# Tuning a nanobody against an Lrp/AsnC family regulator

The target is a bacterial Lrp/AsnC family transcriptional regulator: MPAADLDKLDYEILRRLQDDSRTIAETIGAEVGLSAAAVQRRIKRLRHAGVISREVAVIDPPSVGVHMTFIVMVEMERERLEVLDAFRKQVLADSAVQQCYYVTGSADFILVVQCRDMGEFEAFTRRMFFDNGEVRHFTTSVVMDRVKVGLTVPLNGG

The starting nanobody, numbered sequentially along its chain, is: QVQLVETGGGSVQAGDSLTLSCAASERSDNIKAMGWYRQVPGKEREPVAALLWRTGSPNYADSVEGRFTISRDNAKNTMYLRMSSLKPEDTAVYYCAAMIRISPGRYGIYWGQGTQVTVSS

Structure prediction before any mutation:
């Protein structure tokens, strides 16, 4: 549980890094009233504590030939842990699945799936759902526009 | 029953143009995406061009970008592929495909019967 010891300056650093992780410590320090060295030490601590969990590039999907996005709601036949864990493993291994959430409600999982075209999605549904006897049924929403897509979290502390 | 009717295939010479049409027998607001695929005997079917129906946003395979233009006419539920500067390697059976809403949350992918395009050198 790493969040309990964050101070106001930690939140200011996180806000800036969440916007652009390439922002150098000198620039952050000038804005928040810390030396570059102090900022660097705080960032190192935040990484070590797991508060900064990953640092990755965000790729524009059409620029790399990924033209379609689907929201898929999946209902499993059974609620046994072995069945759910097997499905989680399959999802984790499939690069077409950008996100997967285990949820309450009428569905068990919600997936965000990215594909190059309709044919690739058809093949995805065959391998993940039709060839899987543990999936009862699934519903699909075709994304017409990616209005707001991101992984930012609200940072209201400090 | 969803039907996709392809027209416009034929034989032409290298450098010529040809326009393919695909009419869908479905309501416009149920059509979500349409596209063209092609297949040469002995090879895998490959995507050529596609568009999201509501926005008309197109995408193209690298091999045809700049030469082919995909478009749609919402009033006629018809998709077009204008193929310019045709090359012998464009010879293939061209298939229309559509992703169509069957009911809330349920979609089908439907394929036409294909139309032959032959480009002679």
């Amino acid at each position: 549980m790493p969040a309990a010891d964050l101070d106001k300056l930690d939140y200011e650093i996180l806000r800036r890094l969440q916007d652009d992780s390439r922002t150098i410590a000198e620039t952050i320090g000038a804005e928040v009233g810390l030396s570059a060295a102090a900022v660097q030490r705080r960032i190192k601590r935040l990484r070590h504590a797991g508060v900064i969990s990953r640092e990755v590039a965000v790729i524009d999907p059409p620029s790399v030939g990924v033209h379609m996005t689907f929201i898929v709601m999946v209902e499993m036949e059974r609620e046994r842990l072995e069945v759910l864990d097997a499905f989680r493993k399959q999802v984790l291994a499939d690069s077409a699945v950008q996100q997967c959430y285990y949820v309450t409600g009428s569905a068990d999982f919600i997936l965000v799936v990215q594909c190059r075209d309709m044919g690739e999605f058809e093949a995805f549904t065959r391998r993940m759902f039709f060839d899987n006897g543990e999936v009862r049924h699934f519903t699909t929403s075709v994304v017409m526009d990616r209005v707001k897509v991101g992984l930012t979290v609200p940072l209201n502390g400090g | 029953q969803v039907q996709l009717v392809e027209t416009g295939g034929g034989s032409v010479q290298a450098g010529d143009s040809l326009t393919l049409s695909c009419a869908a027998s479905e309501r416009s607001d149920n059509i979500k995406a349409m596209g063209w695929y092609r297949q040469v005997p002995g090879k895998e079917r490959e995507p050529v061009a596609a568009l999201l129906w509501r926005t008309g946003s197109p995408n193209y395979a690298d091999s045809v970008e700049g030469r082919f233009t995909i478009s749609r006419d919402n009033a006629k539920n018809t998709m077009y592929l204008r193929m310019s500067s045709l090359k012998p390697e464009d010879t293939a059976v061209y298939y229309c495909a559509a992703m169509i809403r069957i009911s809330p949350g349920r979609y089908g992918i439907y394929w036409g019967q294909g139309t032959q395009v032959t480009v002679s050198s």

Every structure and every change in binding described here is a computed prediction, not a measurement.

## Step 1

What happens with aspartate in place of both Gly35 in CDR1 and Asn59 in CDR2? Predicted binding is much weaker, and no reliable pose emerges. Gly35 originally grazes the target's Met118, while Asn59 rests against its His67. Either new charge could be unwelcome, but this pair cannot separate them. The starting design remains the template, the best design so far.

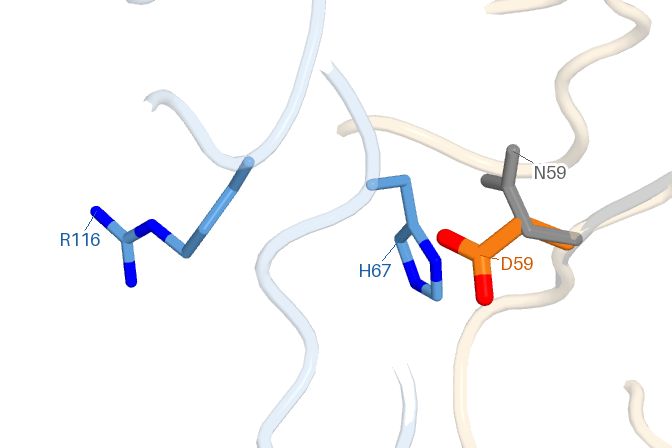
Aspartate in place of Asn59, overlaid on the earlier pose near the target's His67 and Arg116, with the old side chain gray, the new one orange and target residues blue. In every panel, a dashed line is a polar contact in that particular model; the description keeps to bonds found in a majority of the models.

## Step 2

How does leucine in place of Gly35 fare? It too gives much weaker predicted binding, with no trustworthy pose. Leucine would suit the target's Met118 chemically, so the likely trouble is fitting its bulk where glycine has no side chain. The template stays.

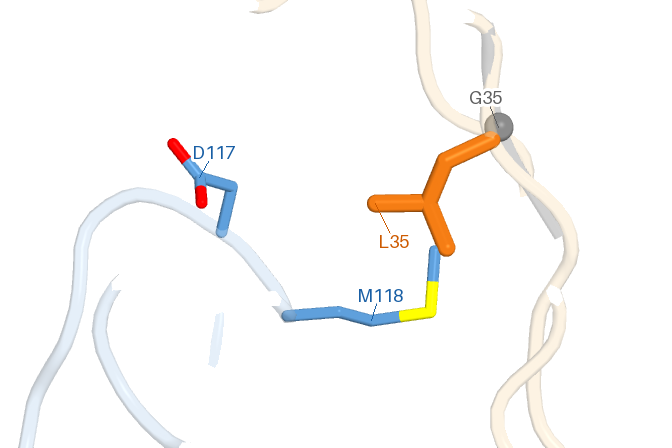
Leucine in place of Gly35, overlaid on the earlier pose near the target's Asp117 and Met118.

## Step 3

What about threonine in place of Tyr107, in CDR3? Predicted binding is stronger. The tyrosine lies against the target's Thr140 and Val142, whereas threonine hydrogen-bonds to the backbone of Thr140. Elsewhere, the binder's Trp111 gains a hydrogen bond to the target's Glu122, and its Ile109 leaves the target's Met118. A shorter side chain may let the loop settle better against the target's strand. This design becomes the template.

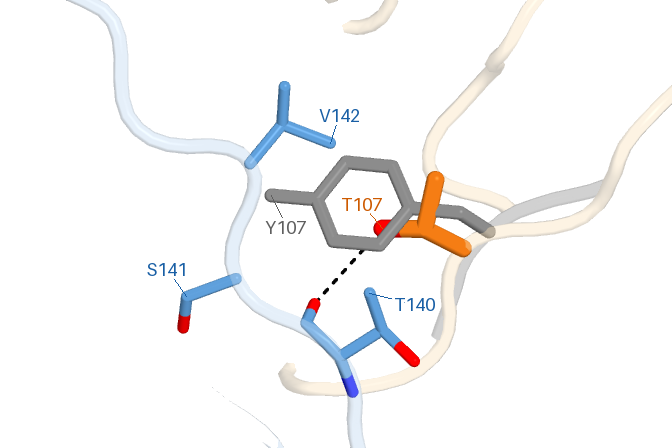
Threonine in place of Tyr107, with the target's Thr140, Ser141 and Val142.

## Step 4

What does asparagine in place of Gly35 do? Predicted binding is far weaker, and the nanobody cannot be placed with confidence. Asparagine is neutral and polar but shaped much like leucine, which suggests a problem of fit beside the target's Met118. The mutation is dropped.

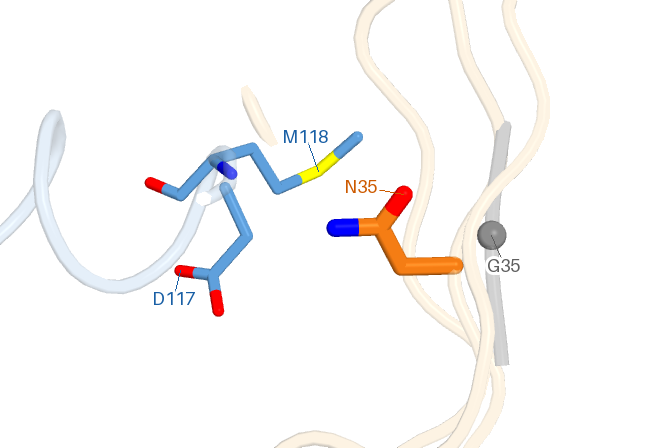
Asparagine in place of Gly35, with the target's Asp117 and Met118.

## Step 5

And leucine in place of Lys32, in CDR1? The result is stronger predicted binding. Both side chains lean on the target's Val142, but leucine offers that nonpolar neighbor a hydrocarbon surface without a charge, a plausible advantage. The binder's Ile109 also regains the target's Met118. Leu32 joins the template.

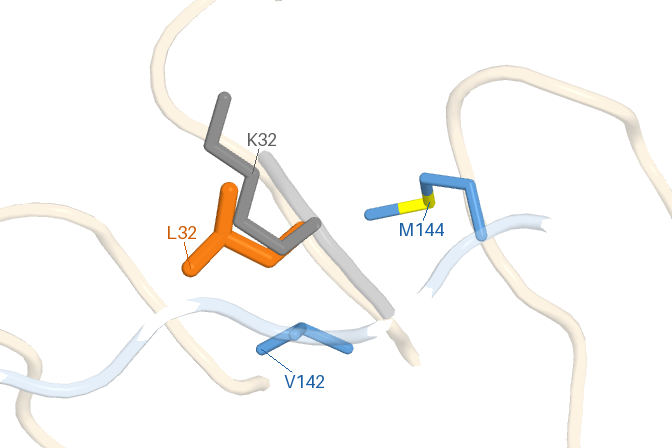
Leucine in place of Lys32, with the target's Val142 and Met144.

## Step 6

How does the design respond to phenylalanine in place of Leu52, in CDR2? Its predicted binding is weaker. Leucine sits against the target's Met144, but the ring meets Val142 instead, and the binder's Met99 loses the target's Phe121. The larger, stiffer side chain seems to disturb the existing fit, so Leu52 stays.

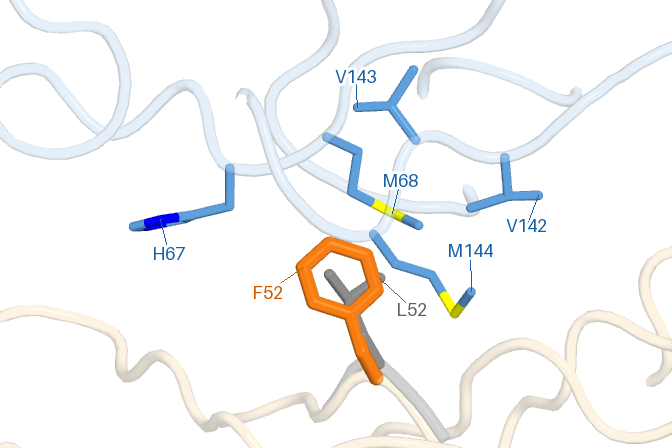
Phenylalanine in place of Leu52, with the target's His67, Met68, Val142, Val143 and Met144.

## Step 7

What comes of threonine in place of Gly35? Predicted binding is about the same. Like glycine, threonine only brushes the target's Met118. The binder's Leu32 and Thr55 gain contact with the target's Met144, while its Tyr37 loses hydrogen bonds to the target's Asp117 and Met118 backbone, and its Met99 leaves the target's Phe121.

These shifts may cancel out. Threonine branches close to the backbone and reaches less far than leucine or asparagine, which could explain why it is tolerated. The template keeps glycine.

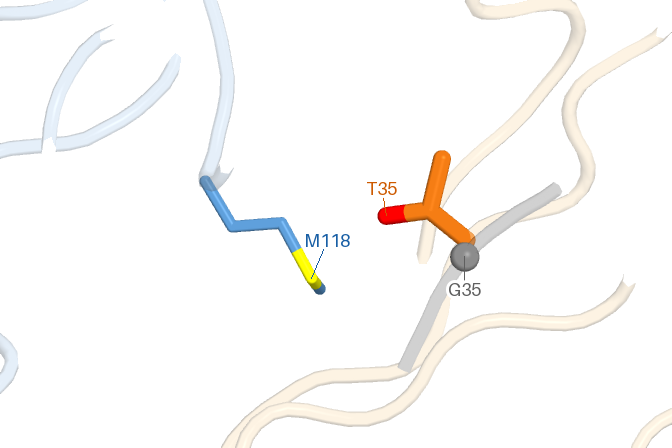
Threonine in place of Gly35, with the target's Met118.

## Step 8

What if CDR3 takes phenylalanine in place of Ala98 and proline in place of Gly105? Together they make predicted binding much weaker. The phenylalanine, like alanine, hardly reaches the target's Met118, though the binder's Ala33 now contacts it. Gly105 forms a backbone-to-backbone hydrogen bond with the target's Thr140, whereas proline merely skims the target's Phe138.

Proline restricts the backbone and lacks an amide hydrogen, so it may spoil that pairing, but the added ring could also be responsible. Neither mutation is kept.

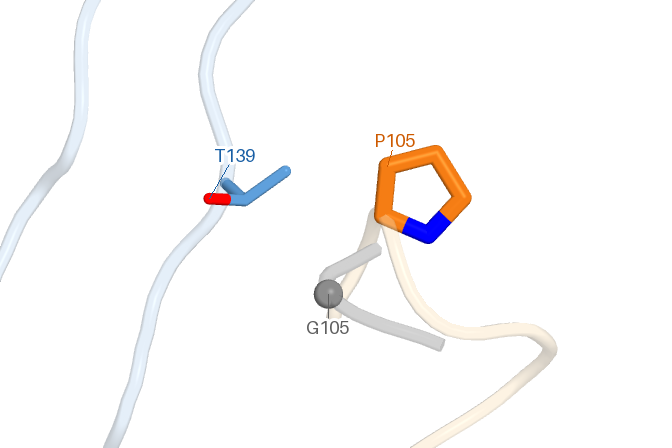
Proline in place of Gly105, with the target's Thr139.

## Step 9

Where do isoleucine in place of Thr107 and leucine in place of Ile109, both in CDR3, lead? Predicted binding comes out stronger. In the current template, Thr107 has only a glancing contact with the target's Thr140, and isoleucine presses against it more fully. Leu109 keeps its predecessor's contacts with the target's Met118 and Glu122, while the binder's Met99 loses the target's Val142.

Closer nonpolar packing may explain the gain, though neither mutation can be credited alone. Both enter the template.

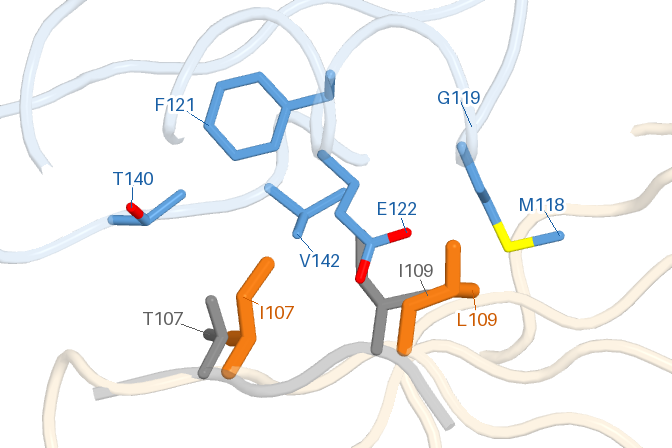
Isoleucine in place of Thr107 and leucine in place of Ile109, with the target's Met118, Gly119, Phe121, Glu122, Thr140 and Val142.

## Step 10

What is the effect of lysine in place of Leu109? Predicted binding is far weaker, without a dependable pose. Lysine could in principle pair with the target's Glu122, but leucine also covers Met118. Since isoleucine and leucine both serve here, the site probably calls for a nonpolar side chain. Leu109 is retained.

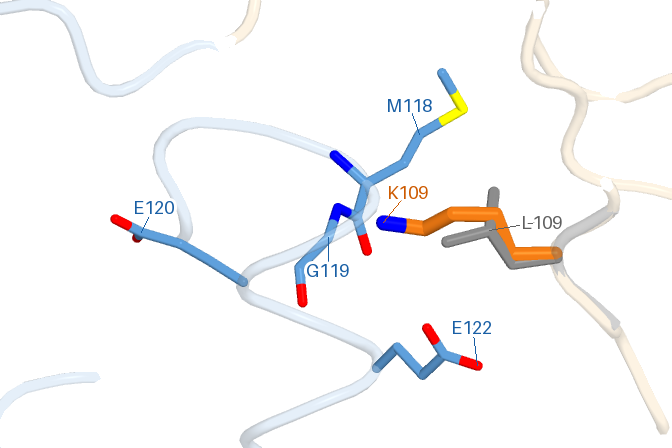
Lysine in place of Leu109, overlaid on the earlier pose near the target's Met118, Gly119, Glu120 and Glu122.

## Step 11

What follows from serine in place of Ala98? Predicted binding is essentially unchanged. Both small residues sit at the fringe of the target's Met118, and the added hydroxyl finds no partner on the target. Alanine stays in the template.

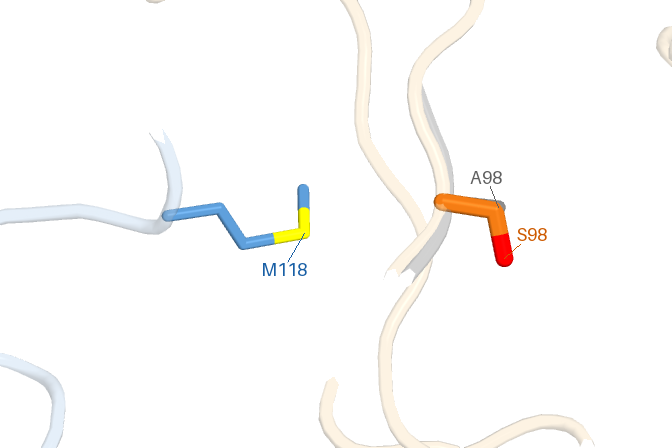
Serine in place of Ala98, with the target's Met118.

## Step 12

How about leucine in place of Asn59? Much weaker binding is predicted. The side chain moves from the target's His67 to Met68, and the interface shifts. The binder's Gly105 trades its backbone bond with the target's Thr140 for one with Phe138, and its Tyr37 loses the bond to the target's Met118 backbone.

New contacts, from the binder's Thr55 to the target's Met144 and from its Arg106 to the target's Phe130, apparently do not compensate. Asparagine may help hold the original alignment, and it stays.

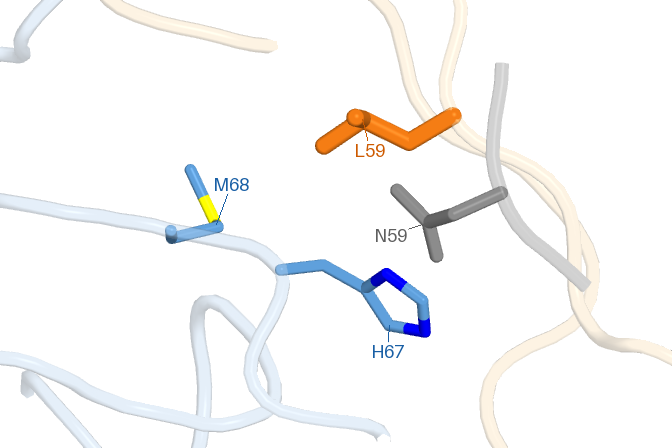
Leucine in place of Asn59, with the target's His67 and Met68.

## Step 13

What does aspartate in place of Gly35 do on its own? Predicted binding is much weaker. Aspartate pushes against the target's Met118, which glycine only grazes. The binder's Thr55 gains the target's Met144, but its Tyr37 loses the bond to the target's Met118 backbone.

Threonine at position 35 loses that bond too with little consequence, so crowding, perhaps worsened by a charge near the target's Asp117, is the likelier explanation. Aspartate here could account for the result in step 1, although the template has since changed. Glycine remains.

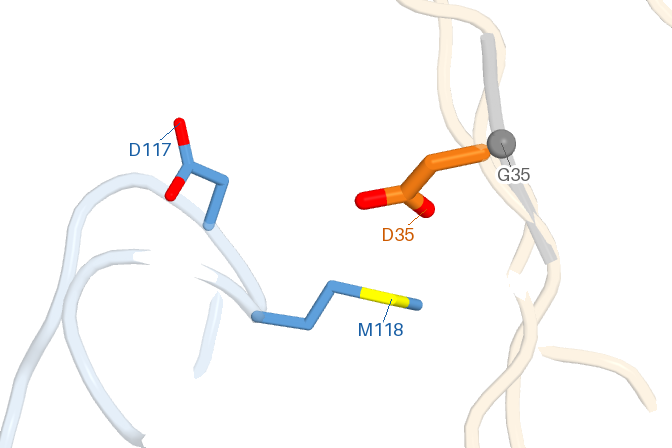
Aspartate in place of Gly35, with the target's Asp117 and Met118.

## Step 14

What about phenylalanine in place of Arg54, in CDR2? There is no real change in predicted binding. Both residues lie against the target's Met144, suggesting that arginine's hydrocarbon stem serves about as well as a ring. The template is left as it is.

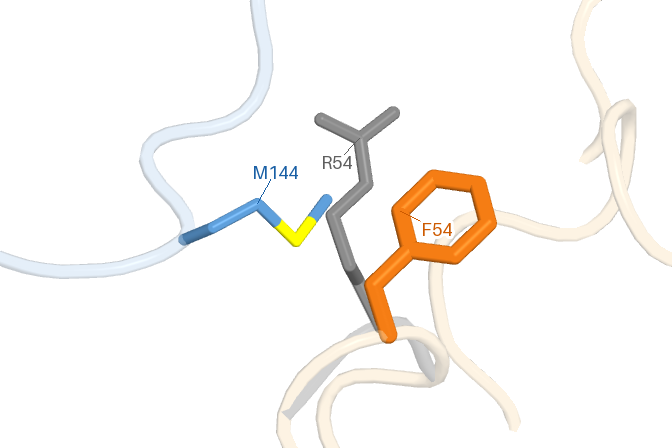
Phenylalanine in place of Arg54, with the target's Met144.

## Step 15

How does glutamate in place of Asn59 turn out? Predicted binding is weaker. Glutamate keeps the contact with the target's His67, and the binder's Ile107 even gains the target's Phe121, so the contacts do not explain the loss. Given leucine's result too, a short, neutral, polar residue may suit this position best. Asn59 is kept.

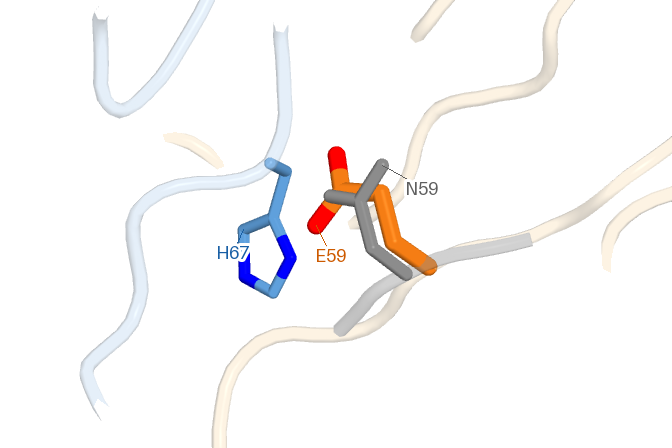
Glutamate in place of Asn59, with the target's His67.

## The design and its target

The best design comes from step 9, with leucine in place of Lys32, isoleucine in place of Tyr107 and leucine in place of Ile109. Its interface is modelled with confidence, and its predicted binding is much stronger than that of the starting nanobody.

Its sequence is: QVQLVETGGGSVQAGDSLTLSCAASERSDNILAMGWYRQVPGKEREPVAALLWRTGSPNYADSVEGRFTISRDNAKNTMYLRMSSLKPEDTAVYYCAAMIRISPGRIGLYWGQGTQVTVSS

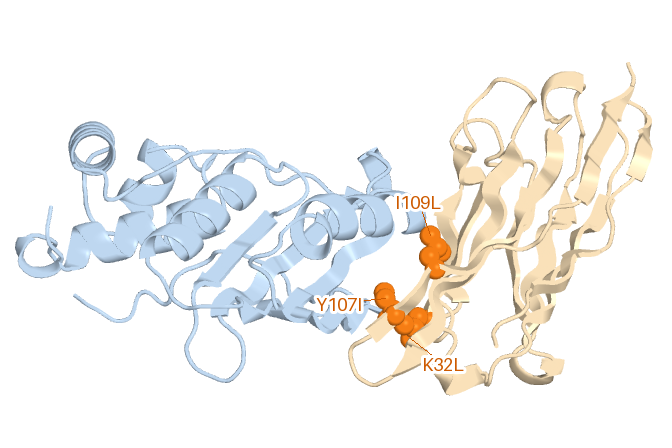
The whole final complex, with the target pale blue, the binder pale orange and the side chains that differ from the start as orange spheres.

The predictions favor a binder that covers the target's nonpolar surface with medium-sized hydrophobic side chains. The binder's Met99 meets the target's Phe70, Met118 and Phe121, its Leu109 meets Met118 and Glu122, and its Ile107 meets Thr140. Nearby, the binder's Leu32 covers the target's Val142 and joins Leu52 and Arg54 around the target's Met144. Position 54 accepts a ring equally well.

The favored design also keeps its polar anchors. The binder's Gly105 pairs with the backbone of the target's Thr140, and its Asn59 rests on the target's His67. In the framework, Tyr37 hydrogen-bonds to the target's Asp117 and the backbone of Met118 and Gly119, while Pro47 also lies against that aspartate.

On the binder, the predictions favor glycine or threonine at position 35 and alanine or serine at 98. They argue against leucine, asparagine or aspartate at 35, phenylalanine at 52, leucine or glutamate at 59, lysine at 109, and the combination of phenylalanine at 98 with proline at 105.